Designing a minibinder against a YdhG-like domain

The binder covers a patch of beta strands and adjoining loops, rich in aromatic and basic side chains, on a YdhG-like domain-containing protein from the Terrabacteria group.

Target sequence: MEVDDYISSYPGEIQEILQEVRRRIHEAVPGAGEKTSYRIPTFTLDGKYFVYMAAWKKHLSVYPVPAGMEQELAPYLAAKGTLRFMFDKPIPYELIAEVAKRLAGNRR

Starting binder, 82 residues: MKKKEFTRKLKEKAASLGLKVEEYEKNILLVYYEEDGEIDAIALVALESDNKFKLFILDLNKFVPVKDPEVAYEHIKKYVNQ

All structures here are computed, and each effect comes from comparing modelled interfaces, with nothing measured. Every step mutates the baseline, the best binder so far. Mutated residues are the binder's, and the residues they contact are the target's.

Step 1. Y33T shortens a strand residue resting on the target's Ala79, and L58D puts a charge in place of a loop leucine lying against Tyr52 and Tyr63. The variant is predicted to engage the target far less strongly than the baseline and is dropped. No reliable pose emerges. Placing a carboxylate against two aromatic rings may be costly, but either mutation could be responsible.

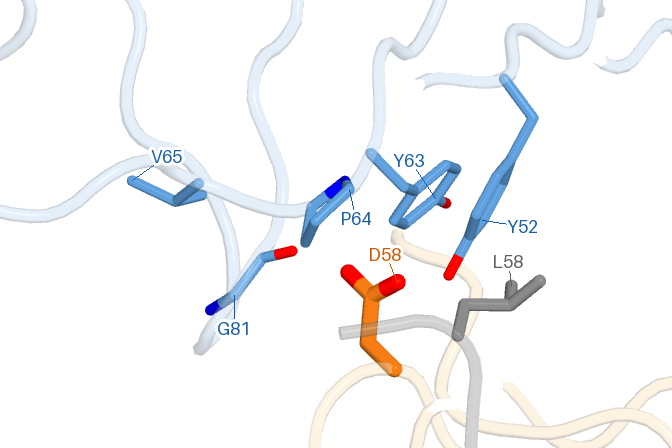
L58D, overlaid on the baseline pose near the target's Tyr52 and Tyr63, with the old side chain gray, the new one orange and target residues blue. Only one of the repeated predictions is pictured each time, with dashes for its possible hydrogen bonds; the text counts only contacts that most of the models share.

Step 2. V80A trims a valine in the binder's second helix that only grazes the target's Lys80. In silico, this should lower affinity, so valine stays. The alanine has no steady contact, and the binder's Tyr33 and Asp40 shift from the target's Ala79 to Lys80 and Thr82, respectively. The valine may help position its neighbours.

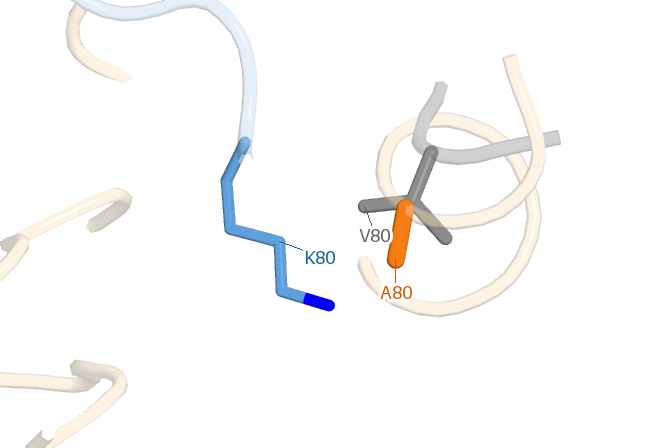
V80A beside the target's Lys80.

Step 3. F63H replaces a phenylalanine on the binder's fifth strand that leans on the target's Tyr38. Here the mutation raises predicted binding and joins the baseline. Histidine keeps the contact and adds a hydrogen bond to Tyr38, which the binder's Phe56 now touches too. A ring with polar atoms probably suits tyrosine, since it can meet both the aromatic face and the hydroxyl.

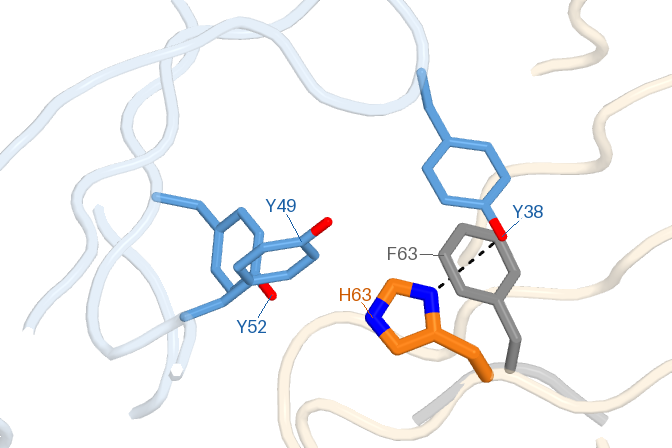
F63H with the target's Tyr38, Tyr49 and Tyr52.

Step 4. Y24F, L30E and L44I alter three strand residues: Tyr24 touches the target's Arg39, Ile40 and Trp56, Leu30 meets Trp56, and Leu44 covers Tyr38 and Ile40. With these mutations, the binder is expected to bind far less readily, and none is kept. The model finds no dependable pose. A charge beside Trp56 is a plausible cause, though it is not tested alone.

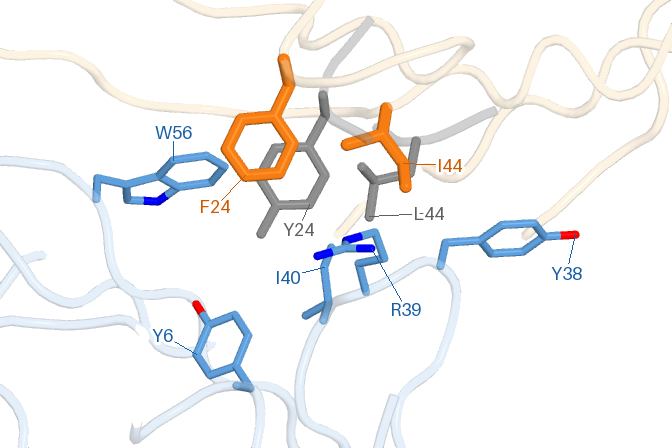
Y24F and L44I near the target's Tyr38, Arg39, Ile40 and Trp56.

Step 5. D59A removes a loop aspartate that hydrogen-bonds to the backbone of the target's Val65 and sits against Gly81. The variant is a weaker predicted binder than the baseline and is set aside. Alanine still touches Gly81 but cannot make the hydrogen bond, and the binder's Tyr33 and Asp40 lose contacts with the target's Ala79. The carboxylate may help seat the binder against these loops.

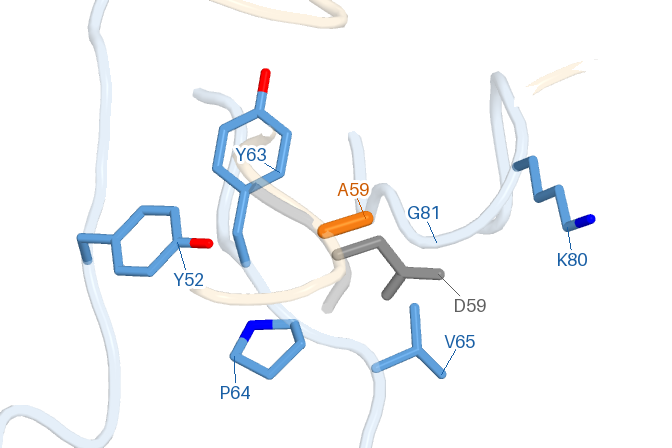
D59A near the target's Val65 and Gly81.

Step 6. L30Y enlarges the leucine beside the target's Trp56, while Y79T shrinks a helix tyrosine lying along Lys80. The variant is modelled to engage the target much less strongly, so the baseline stands. Without a trustworthy pose, crowding at Trp56 and lost cover for Lys80 remain guesses.

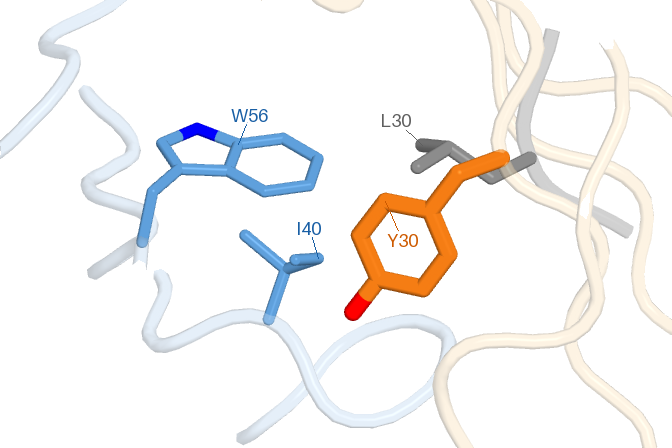
L30Y near the target's Ile40 and Trp56.

Step 7. K54E and L55A change two strand residues that just brush the target's Tyr38, and Y79D replaces the ring against Lys80. In silico, the trio should lower affinity sharply, and it is discarded. Glu54 gains a hydrogen bond to Tyr38, Ala55 remains marginal, and Asp79 scarcely reaches Lys80. Hydrogen bonds to the target's Tyr63, Val65 and Ala79 disappear. An opposite charge may be a poor substitute for a ring along the lysine, and trimming Leu55 could also loosen the binder's fold.

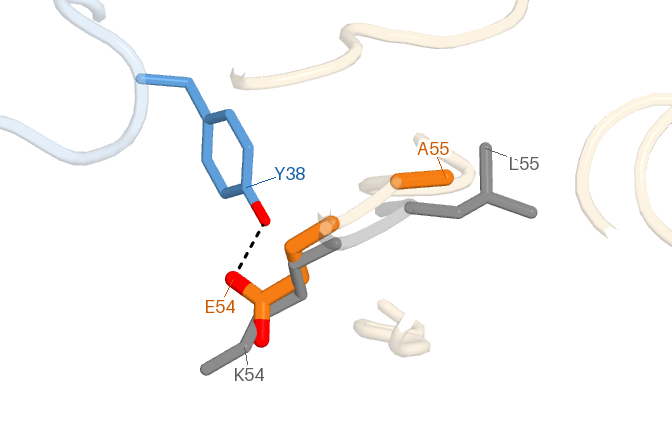
K54E and L55A beside the target's Tyr38.

Step 8. L58Y enlarges the loop residue on the target's Tyr63, and D59N neutralizes the aspartate bonded to the Val65 backbone. Here predicted binding falls steeply, and neither mutation is kept. Tyr58 reaches Ile40 as well as Tyr63, and Asn59 bonds to the backbones of Val65 and Gly81, but contacts with the target's Arg39 and Ala79 are lost elsewhere. The extra bulk or the missing charge may shift the binder enough to outweigh the local gains.

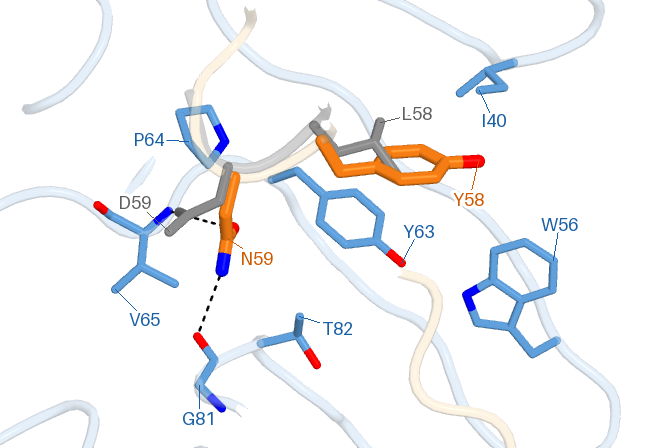
L58Y and D59N with the target's Ile40, Tyr63, Val65 and Gly81.

Step 9. D59S, H63F and Y79F change the residues facing the target's Val65 and Gly81, Tyr38, and Lys80, respectively. So mutated, the binder is expected to bind less readily, and the baseline is unchanged. All three new side chains stay in contact, but the hydrogen bonds to Val65 and Tyr38 are gone. That agrees with steps 3 and 5 and leaves the effect of Y79F unknown.

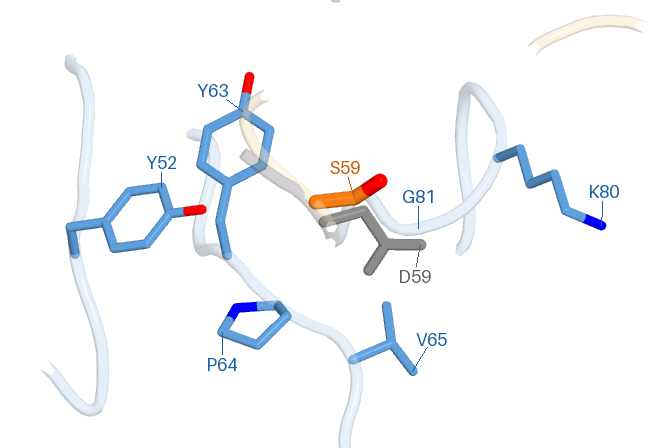
D59S near the target's Val65 and Gly81.

Step 10. E25Q neutralizes a glutamate salt-bridged to the target's Arg39, Y33R replaces the ring on Ala79, and K54R alters a lysine at the fringe of Tyr38. This variant is a far weaker predicted binder and is rejected. Gln25 touches Arg39 without the salt bridge, Arg33 finds no stable partner, and Arg54 stays peripheral. The binder's Ile39 also loses its hold on the target's Trp56 and His59. A more positive binder plausibly suits this basic surface less well.

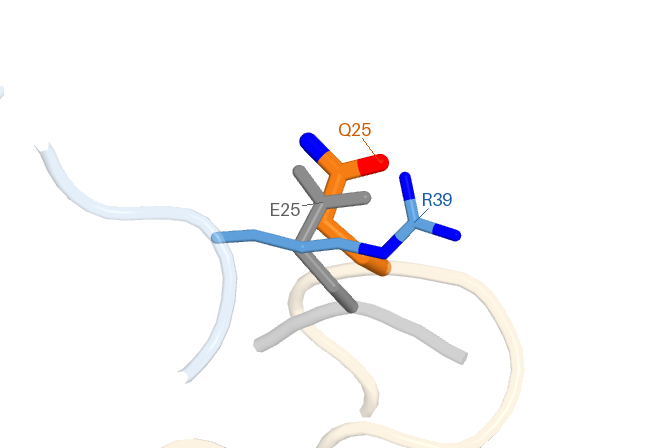
E25Q beside the target's Arg39.

Step 11. E38Y replaces a strand glutamate that touches the target's Lys58 and hydrogen-bonds to His59, while V45I and L55I alter residues that only skim Tyr38. The variant is computed to engage the target far less strongly and is not carried forward. The new tyrosine lies against Lys58, Arg84 and Met86 but gives up His59, and both isoleucines remain marginal. Losing an acid among basic residues is a likely cause, though the isoleucines may contribute.

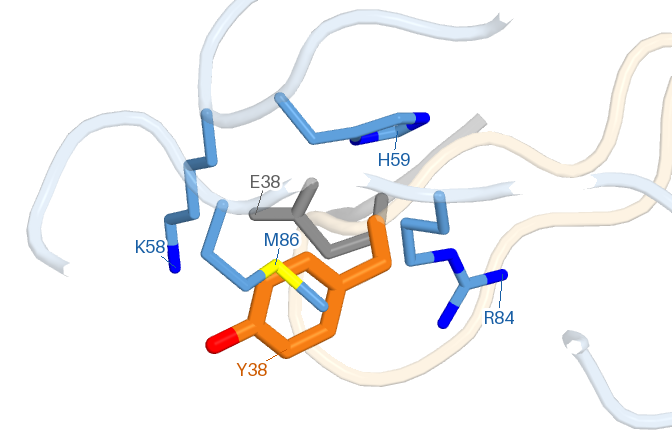
E38Y with the target's Lys58, His59, Arg84 and Met86.

Step 12. I39P changes a residue that touches the target's Trp56 and bonds through its backbone to His59. It comes with L44F, over Tyr38 and Ile40, and L58P, against Tyr63. In silico, the set should raise affinity, and all three enter the baseline. Both prolines preserve the earlier contacts, and Phe44 extends to Trp56. The binder's Glu38 gains contacts with the target's Lys57 and Lys58, while the binder's His63 trades Tyr38 for a hydrogen bond to Tyr52. The larger ring may fill the hydrophobic patch better and the prolines may stiffen the backbone, but their shares cannot be separated.

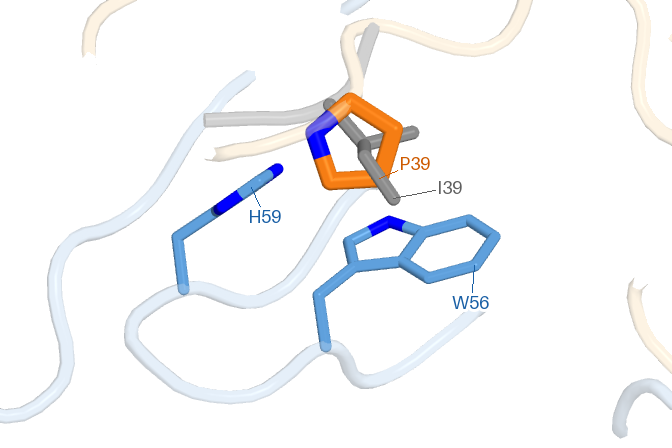
I39P with the target's Trp56 and His59.

Step 13. Y24L replaces a tyrosine that bonds to the backbone of the target's Arg39 and touches Arg39, Ile40 and Trp56, while K54H alters a lysine now resting on Tyr38. Here the pair lowers predicted binding and is dropped. His54 keeps its contact, but Leu24 reaches only Arg39 and makes no hydrogen bond. The tyrosine's reach and hydroxyl are the likelier loss.

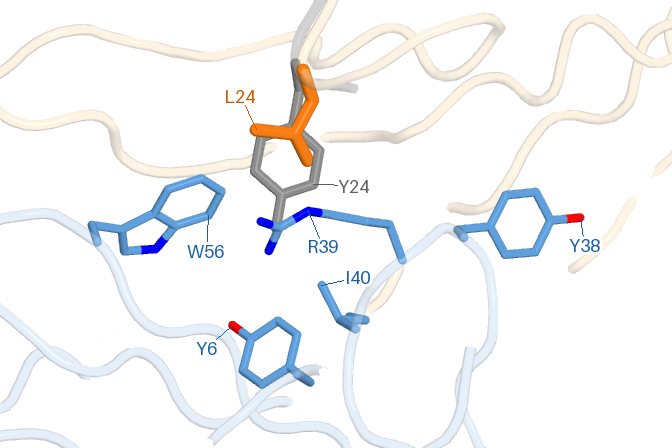
Y24L near the target's Arg39, Ile40 and Trp56.

Step 14. E35D shortens a glutamate that hardly meets the target's Arg84, and A41E puts an acid in place of an alanine that touches Trp56 and bonds through its backbone to Tyr63. Carrying both, the binder is expected to bind more readily and becomes the baseline. Asp35 forms a salt bridge with Arg84, and Glu41 hydrogen-bonds to the target's Trp56, His59, Ser61 and Tyr63. Glutamate appears to satisfy a cluster of polar groups beyond alanine's reach, though the salt bridge may share the credit. The binder's Asp59 loses its bond to Val65, so that bond seems dispensable.

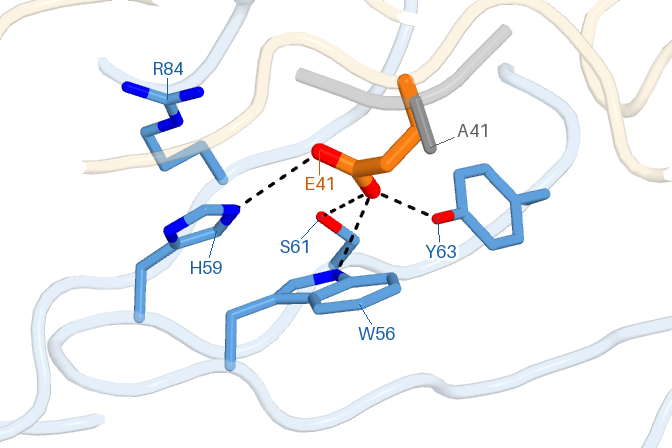
A41E among the target's Trp56, His59, Ser61 and Tyr63.

Step 15. L30R puts a charge beside the target's Trp56, F56V shrinks a ring touching Tyr38 and Tyr52, and P58L restores leucine against Tyr63. The variant is a much weaker predicted binder than the baseline and is discarded. Arg30 still meets Trp56 and Leu58 adds Tyr52, but Val56 is nearly out of reach of both its tyrosines. The binder's Tyr24 also loses the target's Trp56. Thinner aromatic packing is a reasonable explanation, though no mutation is isolated.

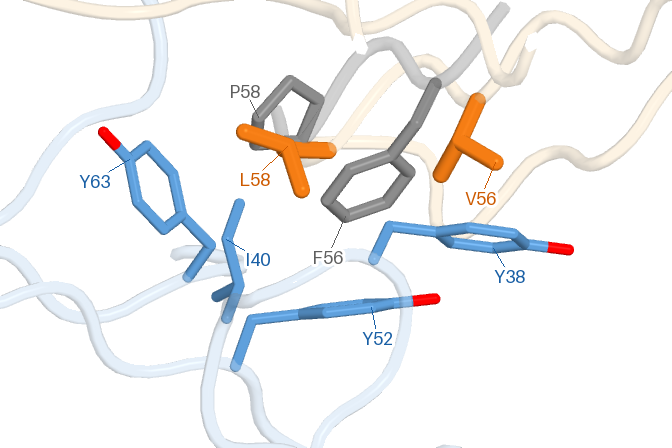
F56V and P58L with the target's Tyr38, Tyr52 and Tyr63.

Step 16. E41L swaps the glutamate bonded to the target's Trp56, His59, Ser61 and Tyr63 for a nonpolar side chain of similar size. The variant is predicted to engage the target far less strongly, so glutamate stays. Leucine still lies against Trp56 and Tyr63 but makes none of those hydrogen bonds. As a lone mutation, it suggests that this pocket needs polar partners despite its aromatic walls.

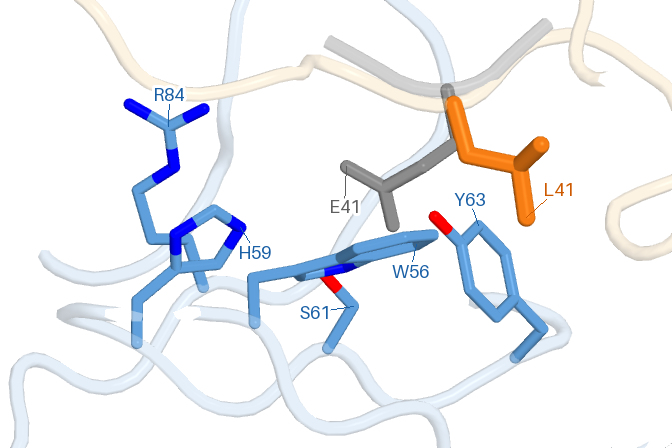
E41L among the target's Trp56, His59, Ser61 and Tyr63.

The best design comes from step 14 and carries E35D, I39P, A41E, L44F, L58P and F63H. Its modelled interface is confident, and its predicted binding is far better than that of the starting binder.

Final binder: MKKKEFTRKLKEKAASLGLKVEEYEKNILLVYYEDDGEPDEIAFVALESDNKFKLFIPDLNKHVPVKDPEVAYEHIKKYVNQ

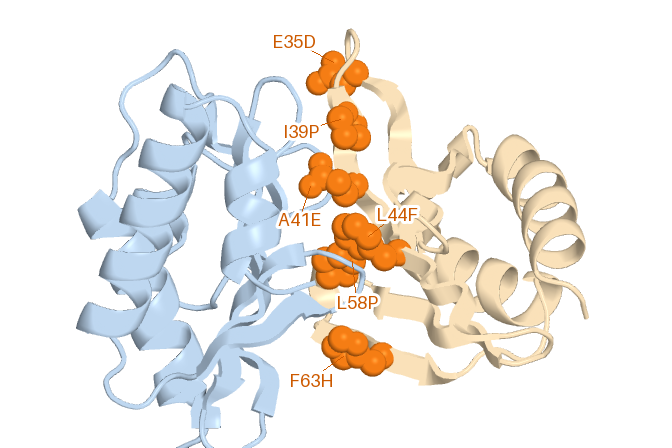
The final complex, with the target pale blue, the binder pale orange and side chains that differ from the start as orange spheres.

The predictions favor a binder that covers the target's aromatic residues while meeting their polar groups. The clearest preferences, each supported by a single mutation, are for glutamate at binder position 41, facing the target's Trp56, His59, Ser61 and Tyr63; histidine at 63, by the target's Tyr38 and Tyr52; aspartate at 59, by the target's Gly81; and valine over alanine at 80.

Grouped mutations give softer support for the binder's Tyr24, Leu30, Phe44 and Phe56 over the hydrophobic patch, Pro39 and Pro58 beside it, and Tyr79 along the target's Lys80. They also favor acids at binder positions 25, 35 and 38, facing the target's Arg39, Arg84 and Lys58/His59, respectively. The models argue against removing these acids, shrinking the contacting rings, placing charge or bulk at binder positions 30 and 58, and above all filling the pocket at position 41 with a nonpolar side chain such as leucine.